# Designing a minibinder against a dinitrogenase iron-molybdenum cofactor protein

This site on the dinitrogenase iron-molybdenum cofactor protein poses a mixed chemical problem. Nonpolar side chains lie among charged residues and a glycine-rich loop, so a binder must cover oily surface while compensating polar groups for the water they lose. The starting design is a helical minibinder of 93 residues. All structures and binding effects here are computed, not measured, and may be mistaken.

Target: MAFVRTAERKRNRRTKMKVAVATFDGQVSEHFGKCQGFTFAKVDGDGVKDVEYAENPGGHCAVLPDFLASKDVKIMLVGGIGGGAIQNLQSRGIDVIGSVSGSVEAALEEMKNGTLSGGAVGCGHNHH

Starting design: DDEDDDDNYFLLFAVAVNRARRQARNLEELRALIRRRLRSLRSMPPEIIEVLMEIVEELLEDIMGVADDRERRMAFYRRLRTEFRRILRRRRQ

Here is the predicted structure of the unmutated complex.
Amino acid sequence: MAFVRTAERKRNRRTKMKVAVATFDGQVSEHFGKCQGFTFAKVDGDGVKDVEYAENPGGHCAVLPDFLASKDVKIMLVGGIGGGAIQNLQSRGIDVIGSVSGSVEAALEEMKNGTLSGGAVGCGHNHH
Amino acid sequence: DDEDDDDNYFLLFAVAVNRARRQARNLEELRALIRRRLRSLRSMPPEIIEVLMEIVEELLEDIMGVADDRERRMAFYRRLRTEFRRILRRRRQ
Repeated sequence: MAFVRTAERKRNRRTKMKVAVATFDGQVSEHFGKCQGFTFAKVDGDGVKDVEYAENPGGHCAVLPDFLASKDVKIMLVGGIGGGAIQNLQSRGIDVIGSVSGSVEAALEEMKNGTLSGGAVGCGHNHH
Repeated sequence: DDEDDDDNYFLLFAVAVNRARRQARNLEELRALIRRRLRSLRSMPPEIIEVLMEIVEELLEDIMGVADDRERRMAFYRRLRTEFRRILRRRRQ
């Protein structure tokens, strides 16, 4: 009884996704390294929880990937990021979703719903 | 037996599908874009990608035509998530 509930409980807590959003003035930042800070949240199918903000710690190129890893981040959302930074994040178990725009709140809600858009190929692109 | 990350895998799948469907011009392009986006995620195991792509192949037209209405879109993704969990549970025994 107790060990079965414990295993099921641990699995539920472990499956919540810790998301970081590169943030500038409440918007998804166009730049990973030069963003104002990061908004963190735990996202699952039921909601966006434990929203918190931390300022960009600054420093040299490894500081941000290590910082995000120390926060147990699994996915990072950003508007723009270089390939080297993507590889540094991935080496620490953090995947990147780029070309995200709009408010941080909207991005997190869209992540929760699986409706995260972006990656526009050009202005006025249509799908019919 | 690693079911701990299944909901995370599905969430990333839903994001990949939605971004691909807004970009794709036809069913062949849709399939290719979903596969490419899933393969770009280092945290996504190949066996999970295989299961997800089986679902994509079965429902490709439905994915292309999913309504923009939030309620109907969320219901569609909930259906996909249920199927994903069922297939993975069966394969892992």

Each variant makes replacements in the binder and is compared with the running best, initially the starting design.

## Variant 1

Q: Binder Leu11 rests against target Met17, Met111 and Lys112, while binder Asp5 and Arg22 graze target Thr15 and Ser117, respectively. What follows from aspartate 5 to serine, leucine 11 to phenylalanine and arginine 22 to lysine, all in helix 1?

A: The variant is predicted to bind more weakly and cannot be placed reliably. Phenylalanine may be too bulky, though any of the replacements could be responsible.

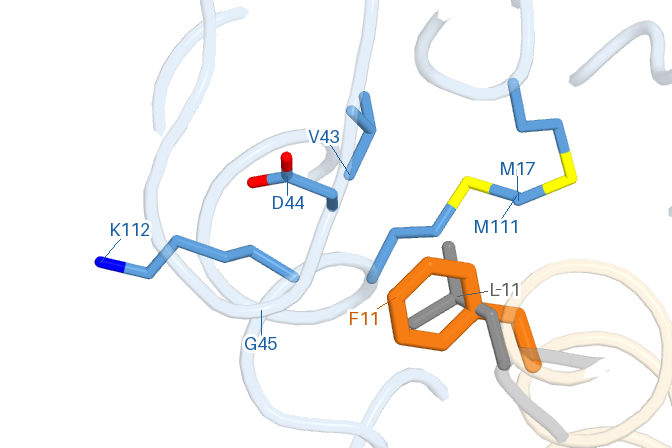
Leucine 11 to phenylalanine near target Met17, Met111 and Lys112, with the old side chain gray, the new one orange and target residues blue. Each close-up shows one of several predicted models, with close polar atoms joined by dashes; the discussion ignores those that don't recur across predictions.

## Variant 2

Q: Binder Leu12 touches target Met17 and Ile75. The binder's loop residue Arg42 meets target Gln90 and Asp95, and its Tyr77 brushes target Gly114. What about leucine 12 to valine, arginine 42 to glutamate and tyrosine 77 to methionine?

A: Predicted affinity hardly changes, so the running best stays. Val12 keeps only target Ile75, Glu42 makes scant contact, and Met77 settles against target Gly114. The binder shifts, and new hydrogen bonds from its Arg22 and Arg73 to the target backbone may offset the losses.

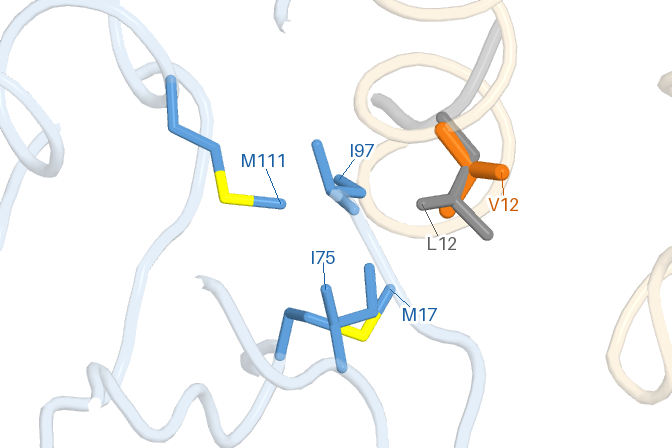
Leucine 12 to valine near target Met17 and Ile75.

## Variant 3

Q: In helix 1, binder Glu3 and Asp7 lack steady contacts, while Leu12 covers target Met17 and Ile75. How do glutamate 3 to methionine, aspartate 7 to glutamate and leucine 12 to valine fare?

A: They come out behind in the prediction, with no dependable binding geometry. Valine may cover less nonpolar surface, but variant 2 tolerated it, so the accompanying replacements probably matter.

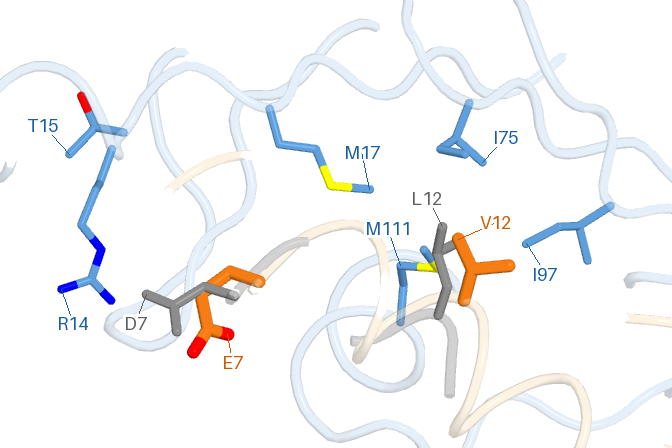
Leucine 12 to valine and aspartate 7 to glutamate, with target Arg14, Met17 and Ile75.

## Variant 4

Q: Binder Leu12 meets target Met17 and Ile75, binder Arg19 hydrogen-bonds to target Gly98, and binder Arg73 skims target Thr115. What comes of leucine 12 to arginine, arginine 19 to methionine and arginine 73 to methionine?

A: The combination is expected to reduce affinity greatly, and its placement is uncertain. Putting charge against nonpolar surface and removing a hydrogen-bond donor are both plausible causes.

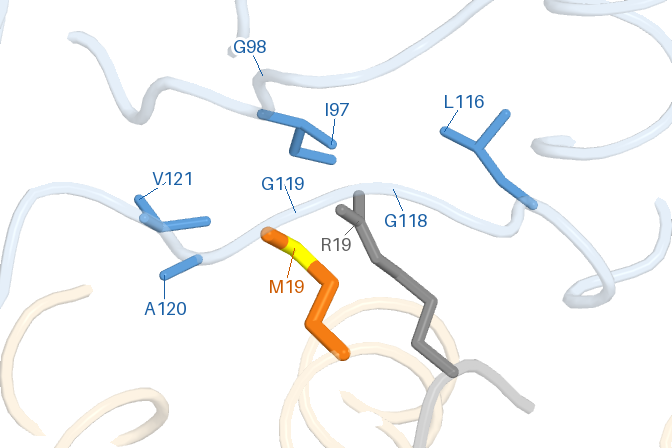
Arginine 19 to methionine near target Ile97, Gly98 and Leu116.

## Variant 5

Q: From helix 1, binder Arg19 hydrogen-bonds to the target's Gly98 backbone and leans on its Ser117. What does arginine 19 to glutamine do alone?

A: Weaker binding is predicted, without a trustworthy model of the complex. Glutamine can donate hydrogen bonds, but probably lacks the reach or charge this position needs.

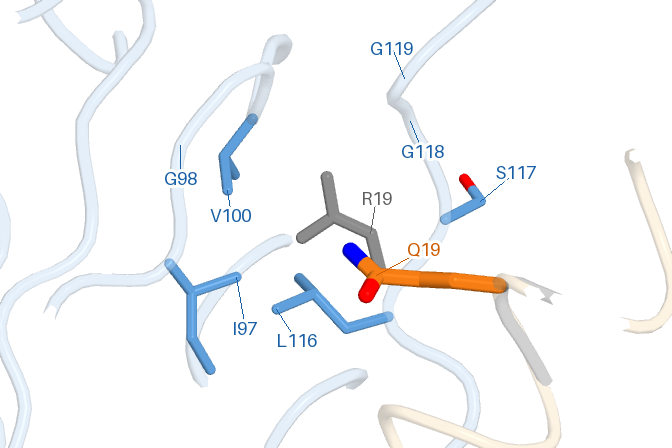
Arginine 19 to glutamine, overlaid on the earlier design's pose, near target Gly98 and Ser117.

## Variant 6

Q: Starting from the same contacts with target Gly98 and Ser117, how does arginine 19 to valine compare?

A: It falls behind the running best in the prediction, with no clear docking position. Valine's short side chain cannot hydrogen-bond. Together with variant 5, this suggests that the target's backbone carbonyls favor a long, positively charged donor.

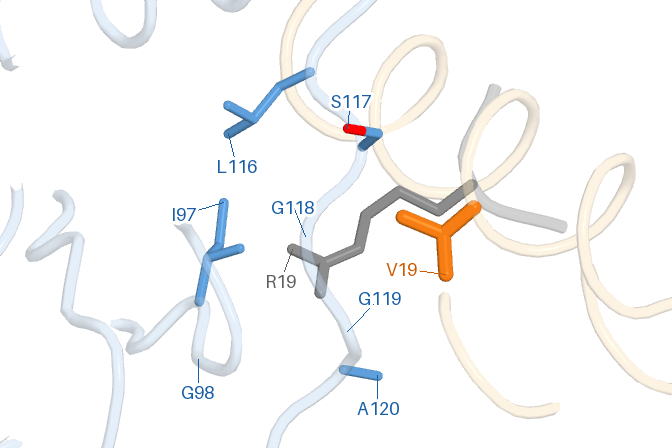
Arginine 19 to valine near target Gly98, Leu116 and Ser117.

## Variant 7

Q: Binder Arg42 lies against target Gln90 and uses its own backbone to hydrogen-bond with target Asp95. What is the effect of arginine 42 to aspartate?

A: The prediction is about level, and the replacement is not kept. Asp42 preserves the backbone bond but brings negative charge near target Asp95, which loses its bond to the side chain of binder Ser43. The backbone contact may matter more than the side chain at 42.

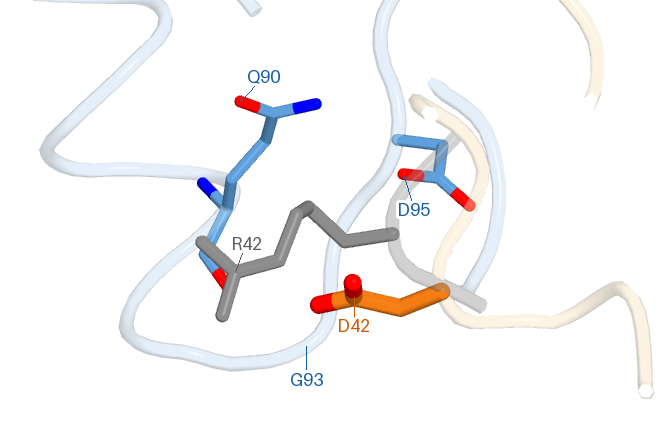
Arginine 42 to aspartate near target Gln90 and Asp95.

## Variant 8

Q: Binder Leu12 contacts target Met17 and Ile75, whereas binder Gln23 and Arg25 have no lasting target partners. What happens with leucine 12 to valine, glutamine 23 to histidine and arginine 25 to serine?

A: Affinity is expected to drop. The modelled arrangement is too uncertain for contacts to explain why.

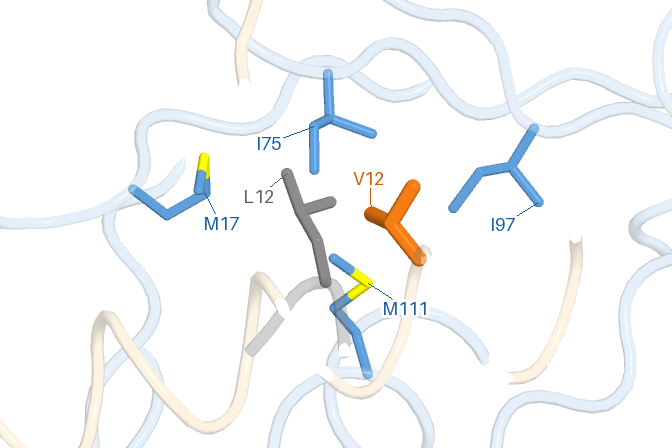
Leucine 12 to valine among target Met17, Ile75, Ile97 and Met111.

## Variant 9

Q: Binder Leu11 and Leu12 share target Met17, and binder Tyr77 grazes target Gly114. How do leucine 11 to tyrosine, leucine 12 to arginine and tyrosine 77 to methionine perform?

A: This variant is predicted to bind far more weakly, in no well-defined orientation. It shares Arg12 with variant 4, suggesting that charge suits this nonpolar patch poorly, although neither variant isolates that replacement.

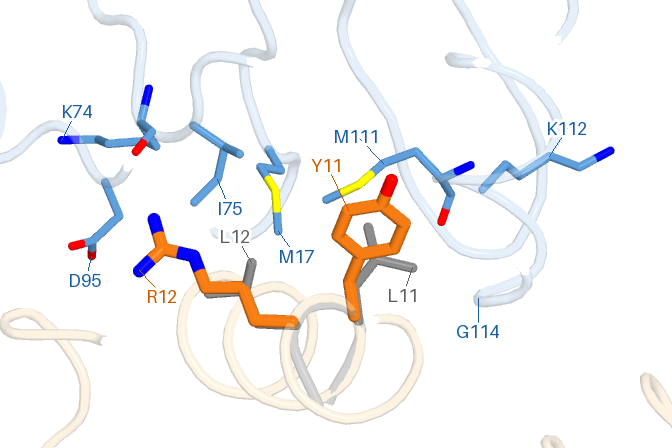
Leucine 11 to tyrosine and leucine 12 to arginine, overlaid on the earlier design's pose, with target Met17, Ile75 and Met111.

## Variant 10

Q: Binder Tyr77, in helix 4, makes glancing contact with target Gly114. What does tyrosine 77 to glutamine do?

A: It is expected to enhance affinity greatly, and this variant becomes the running best. Gln77 hydrogen-bonds to the backbone of target Asn113. The likely gain comes from exchanging a poorly engaged ring for a flexible amide that can satisfy an exposed backbone group.

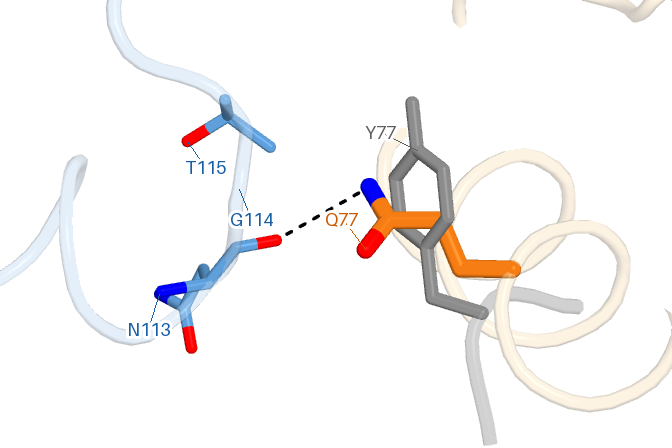
Tyrosine 77 to glutamine near target Asn113, Gly114 and Thr115.

## Variant 11

Q: Binder Asn8, in helix 1, sits against target Met17. What follows from asparagine 8 to histidine?

A: The variant comes out far behind in the prediction. His8 reaches target Met17, Lys74 and Ile75, and binder Gln77 gains target Gly114. However, the binder shifts, separating its Leu12 from target Met17 and its Val15 from target Gly114. The larger ring seems to gain contacts at its neighbors' expense.

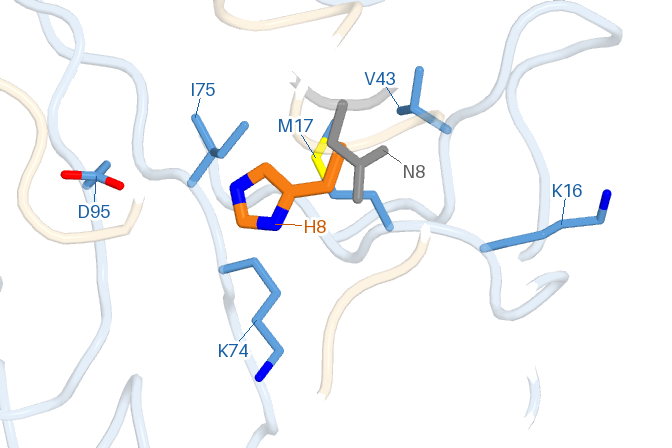
Asparagine 8 to histidine near target Met17, Lys74 and Ile75.

## Variant 12

Q: In the binder's loops, Leu41 touches target Asp95, while Asp2 and Ala67 make no steady target contact. What about aspartate 2 to glutamine, leucine 41 to phenylalanine and alanine 67 to glycine?

A: Together they are expected to reduce affinity. Phe41 still meets target Asp95, but binder Val15 trades target Gly114 for Ile97, and binder Gln77 loses its bond to target Asn113. That loss may explain the result, though which replacement causes it is unclear.

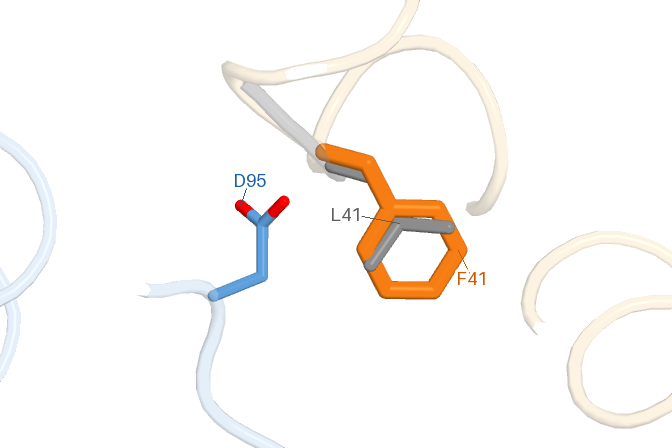
Leucine 41 to phenylalanine beside target Asp95.

## Variant 13

Q: Binder Ala14 touches target Gly114. In binder helix 2, Arg36 has no steady partner and Arg37 hydrogen-bonds to the target's His128 backbone. How do alanine 14 to lysine, arginine 36 to alanine and arginine 37 to glutamine fare?

A: The variant is predicted to bind more tightly, and all three are carried forward. Lys14 retains target Gly114, while Gln37 lies against target Ala120, whose backbone gains a hydrogen bond from binder Gln23. Binder Asn18 loses its bond to target Leu116. A better hold on the target's loop may outweigh that loss, but no single replacement can be credited.

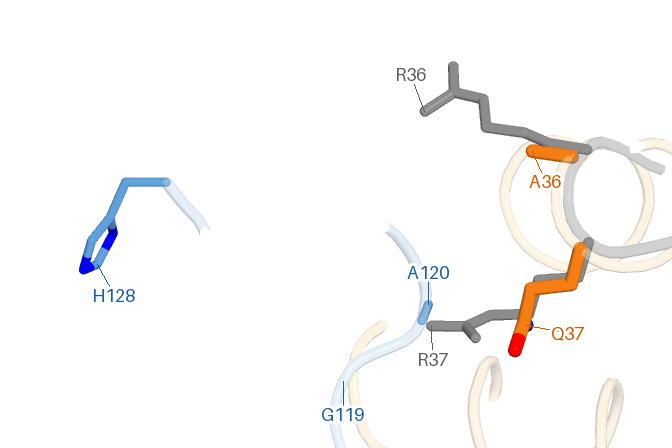
Arginine 37 to glutamine and arginine 36 to alanine, with target Gly119, Ala120 and His128.

## Variant 14

Q: Target Asp95 touches binder Leu41 and hydrogen-bonds with both backbone and side chain of binder Ser43. Binder Arg73 rests on target Thr115. What comes of leucine 41 to histidine, serine 43 to glycine and arginine 73 to lysine?

A: Predicted binding is much weaker, and no reliable complex emerges. Glycine removes a hydroxyl and may loosen the binder's loop, though the other replacements could contribute.

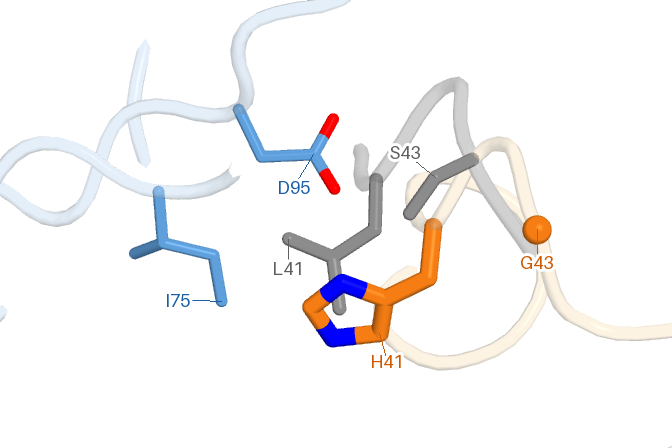
Leucine 41 to histidine and serine 43 to glycine near target Ile75 and Asp95.

## Variant 15

Q: Binder Asn8 still adjoins target Met17. What is the effect of asparagine 8 to glutamine?

A: It comes out behind in the prediction. Gln8 keeps target Met17, but binder Leu12 loses it, and binder Gln23 loses its bond to target Ala120. As with histidine, a larger side chain appears to disturb how helix 1 sits.

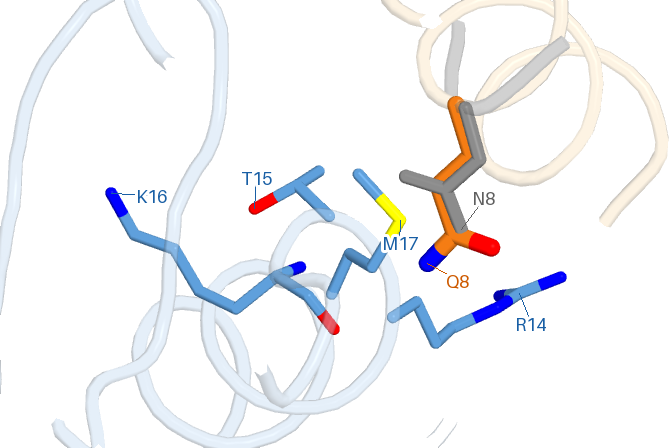
Asparagine 8 to glutamine near target Thr15 and Met17.

## Variant 16

Q: Binder Arg42 contacts target Gln90 and Asp95, while binder Val51 in helix 3 and Val66 in a loop lack steady target contacts. What happens with arginine 42 to aspartate, valine 51 to alanine and valine 66 to alanine?

A: The variant comes out ahead in the prediction and becomes the running best. Asp42 keeps target Gln90 and the backbone bond to target Asp95, despite the neighboring negative charges. These contacts do not explain the gain, and Asp42 alone made little difference in variant 7.

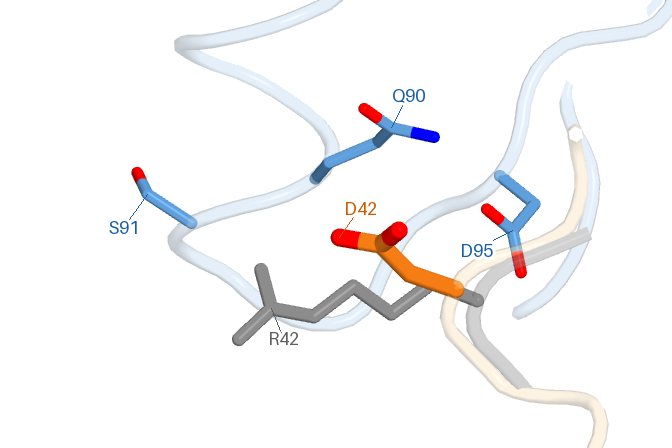
Arginine 42 to aspartate near target Gln90, Ser91 and Asp95.

## What the target wants

The overall best is variant 16, with a confidently modelled interface and far tighter predicted binding than the start. It carries the new residues Lys14, Ala36, Gln37, Asp42, Ala51, Ala66 and Gln77.

Final design: DDEDDDDNYFLLFKVAVNRARRQARNLEELRALIRAQLRSLDSMPPEIIEALMEIVEELLEDIMGAADDRERRMAFQRRLRTEFRRILRRRRQ

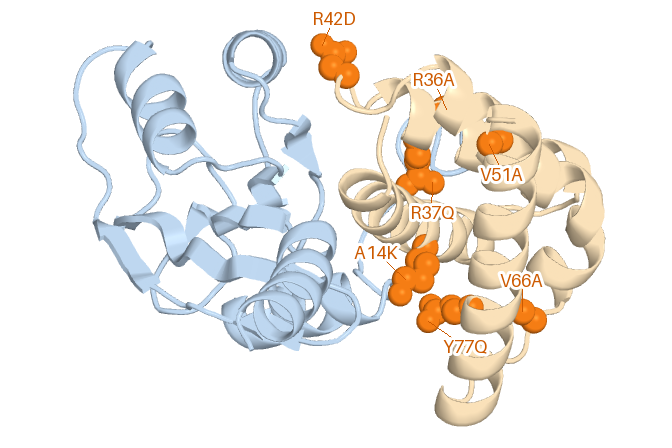
The final complex, with the target pale blue, the binder pale orange and side chains that differ from the start as orange spheres.

The predictions favor hydrogen-bond donors that reach the target's backbone. The clearest cases are binder Gln77, bonding to target Asn113, and binder Arg19, bonding to target Gly98 and Ser117. Binder Asn18 and Gln23 make similar bonds to target Thr15's distant counterpart, the loop holding Thr115 and Ala120.

Along helix 1, the favored design keeps a compact Asn8 and aliphatic Leu11, Leu12 and Val15 against target Met17, Ile75, Lys112 and Leu116, with binder Asp4 forming a salt bridge to target Arg14. Binder residues 40 to 43 hold target Gln90 and Asp95, largely through backbone bonds, with leucine retained at 41, serine at 43 and either charge tolerated at 42.

The predictions disfavor enlarging binder position 8 or shortening position 19. Less certainly, because these replacements came in groups, they also disfavor arginine at 12, rings at 11 or 41, and glycine at 43.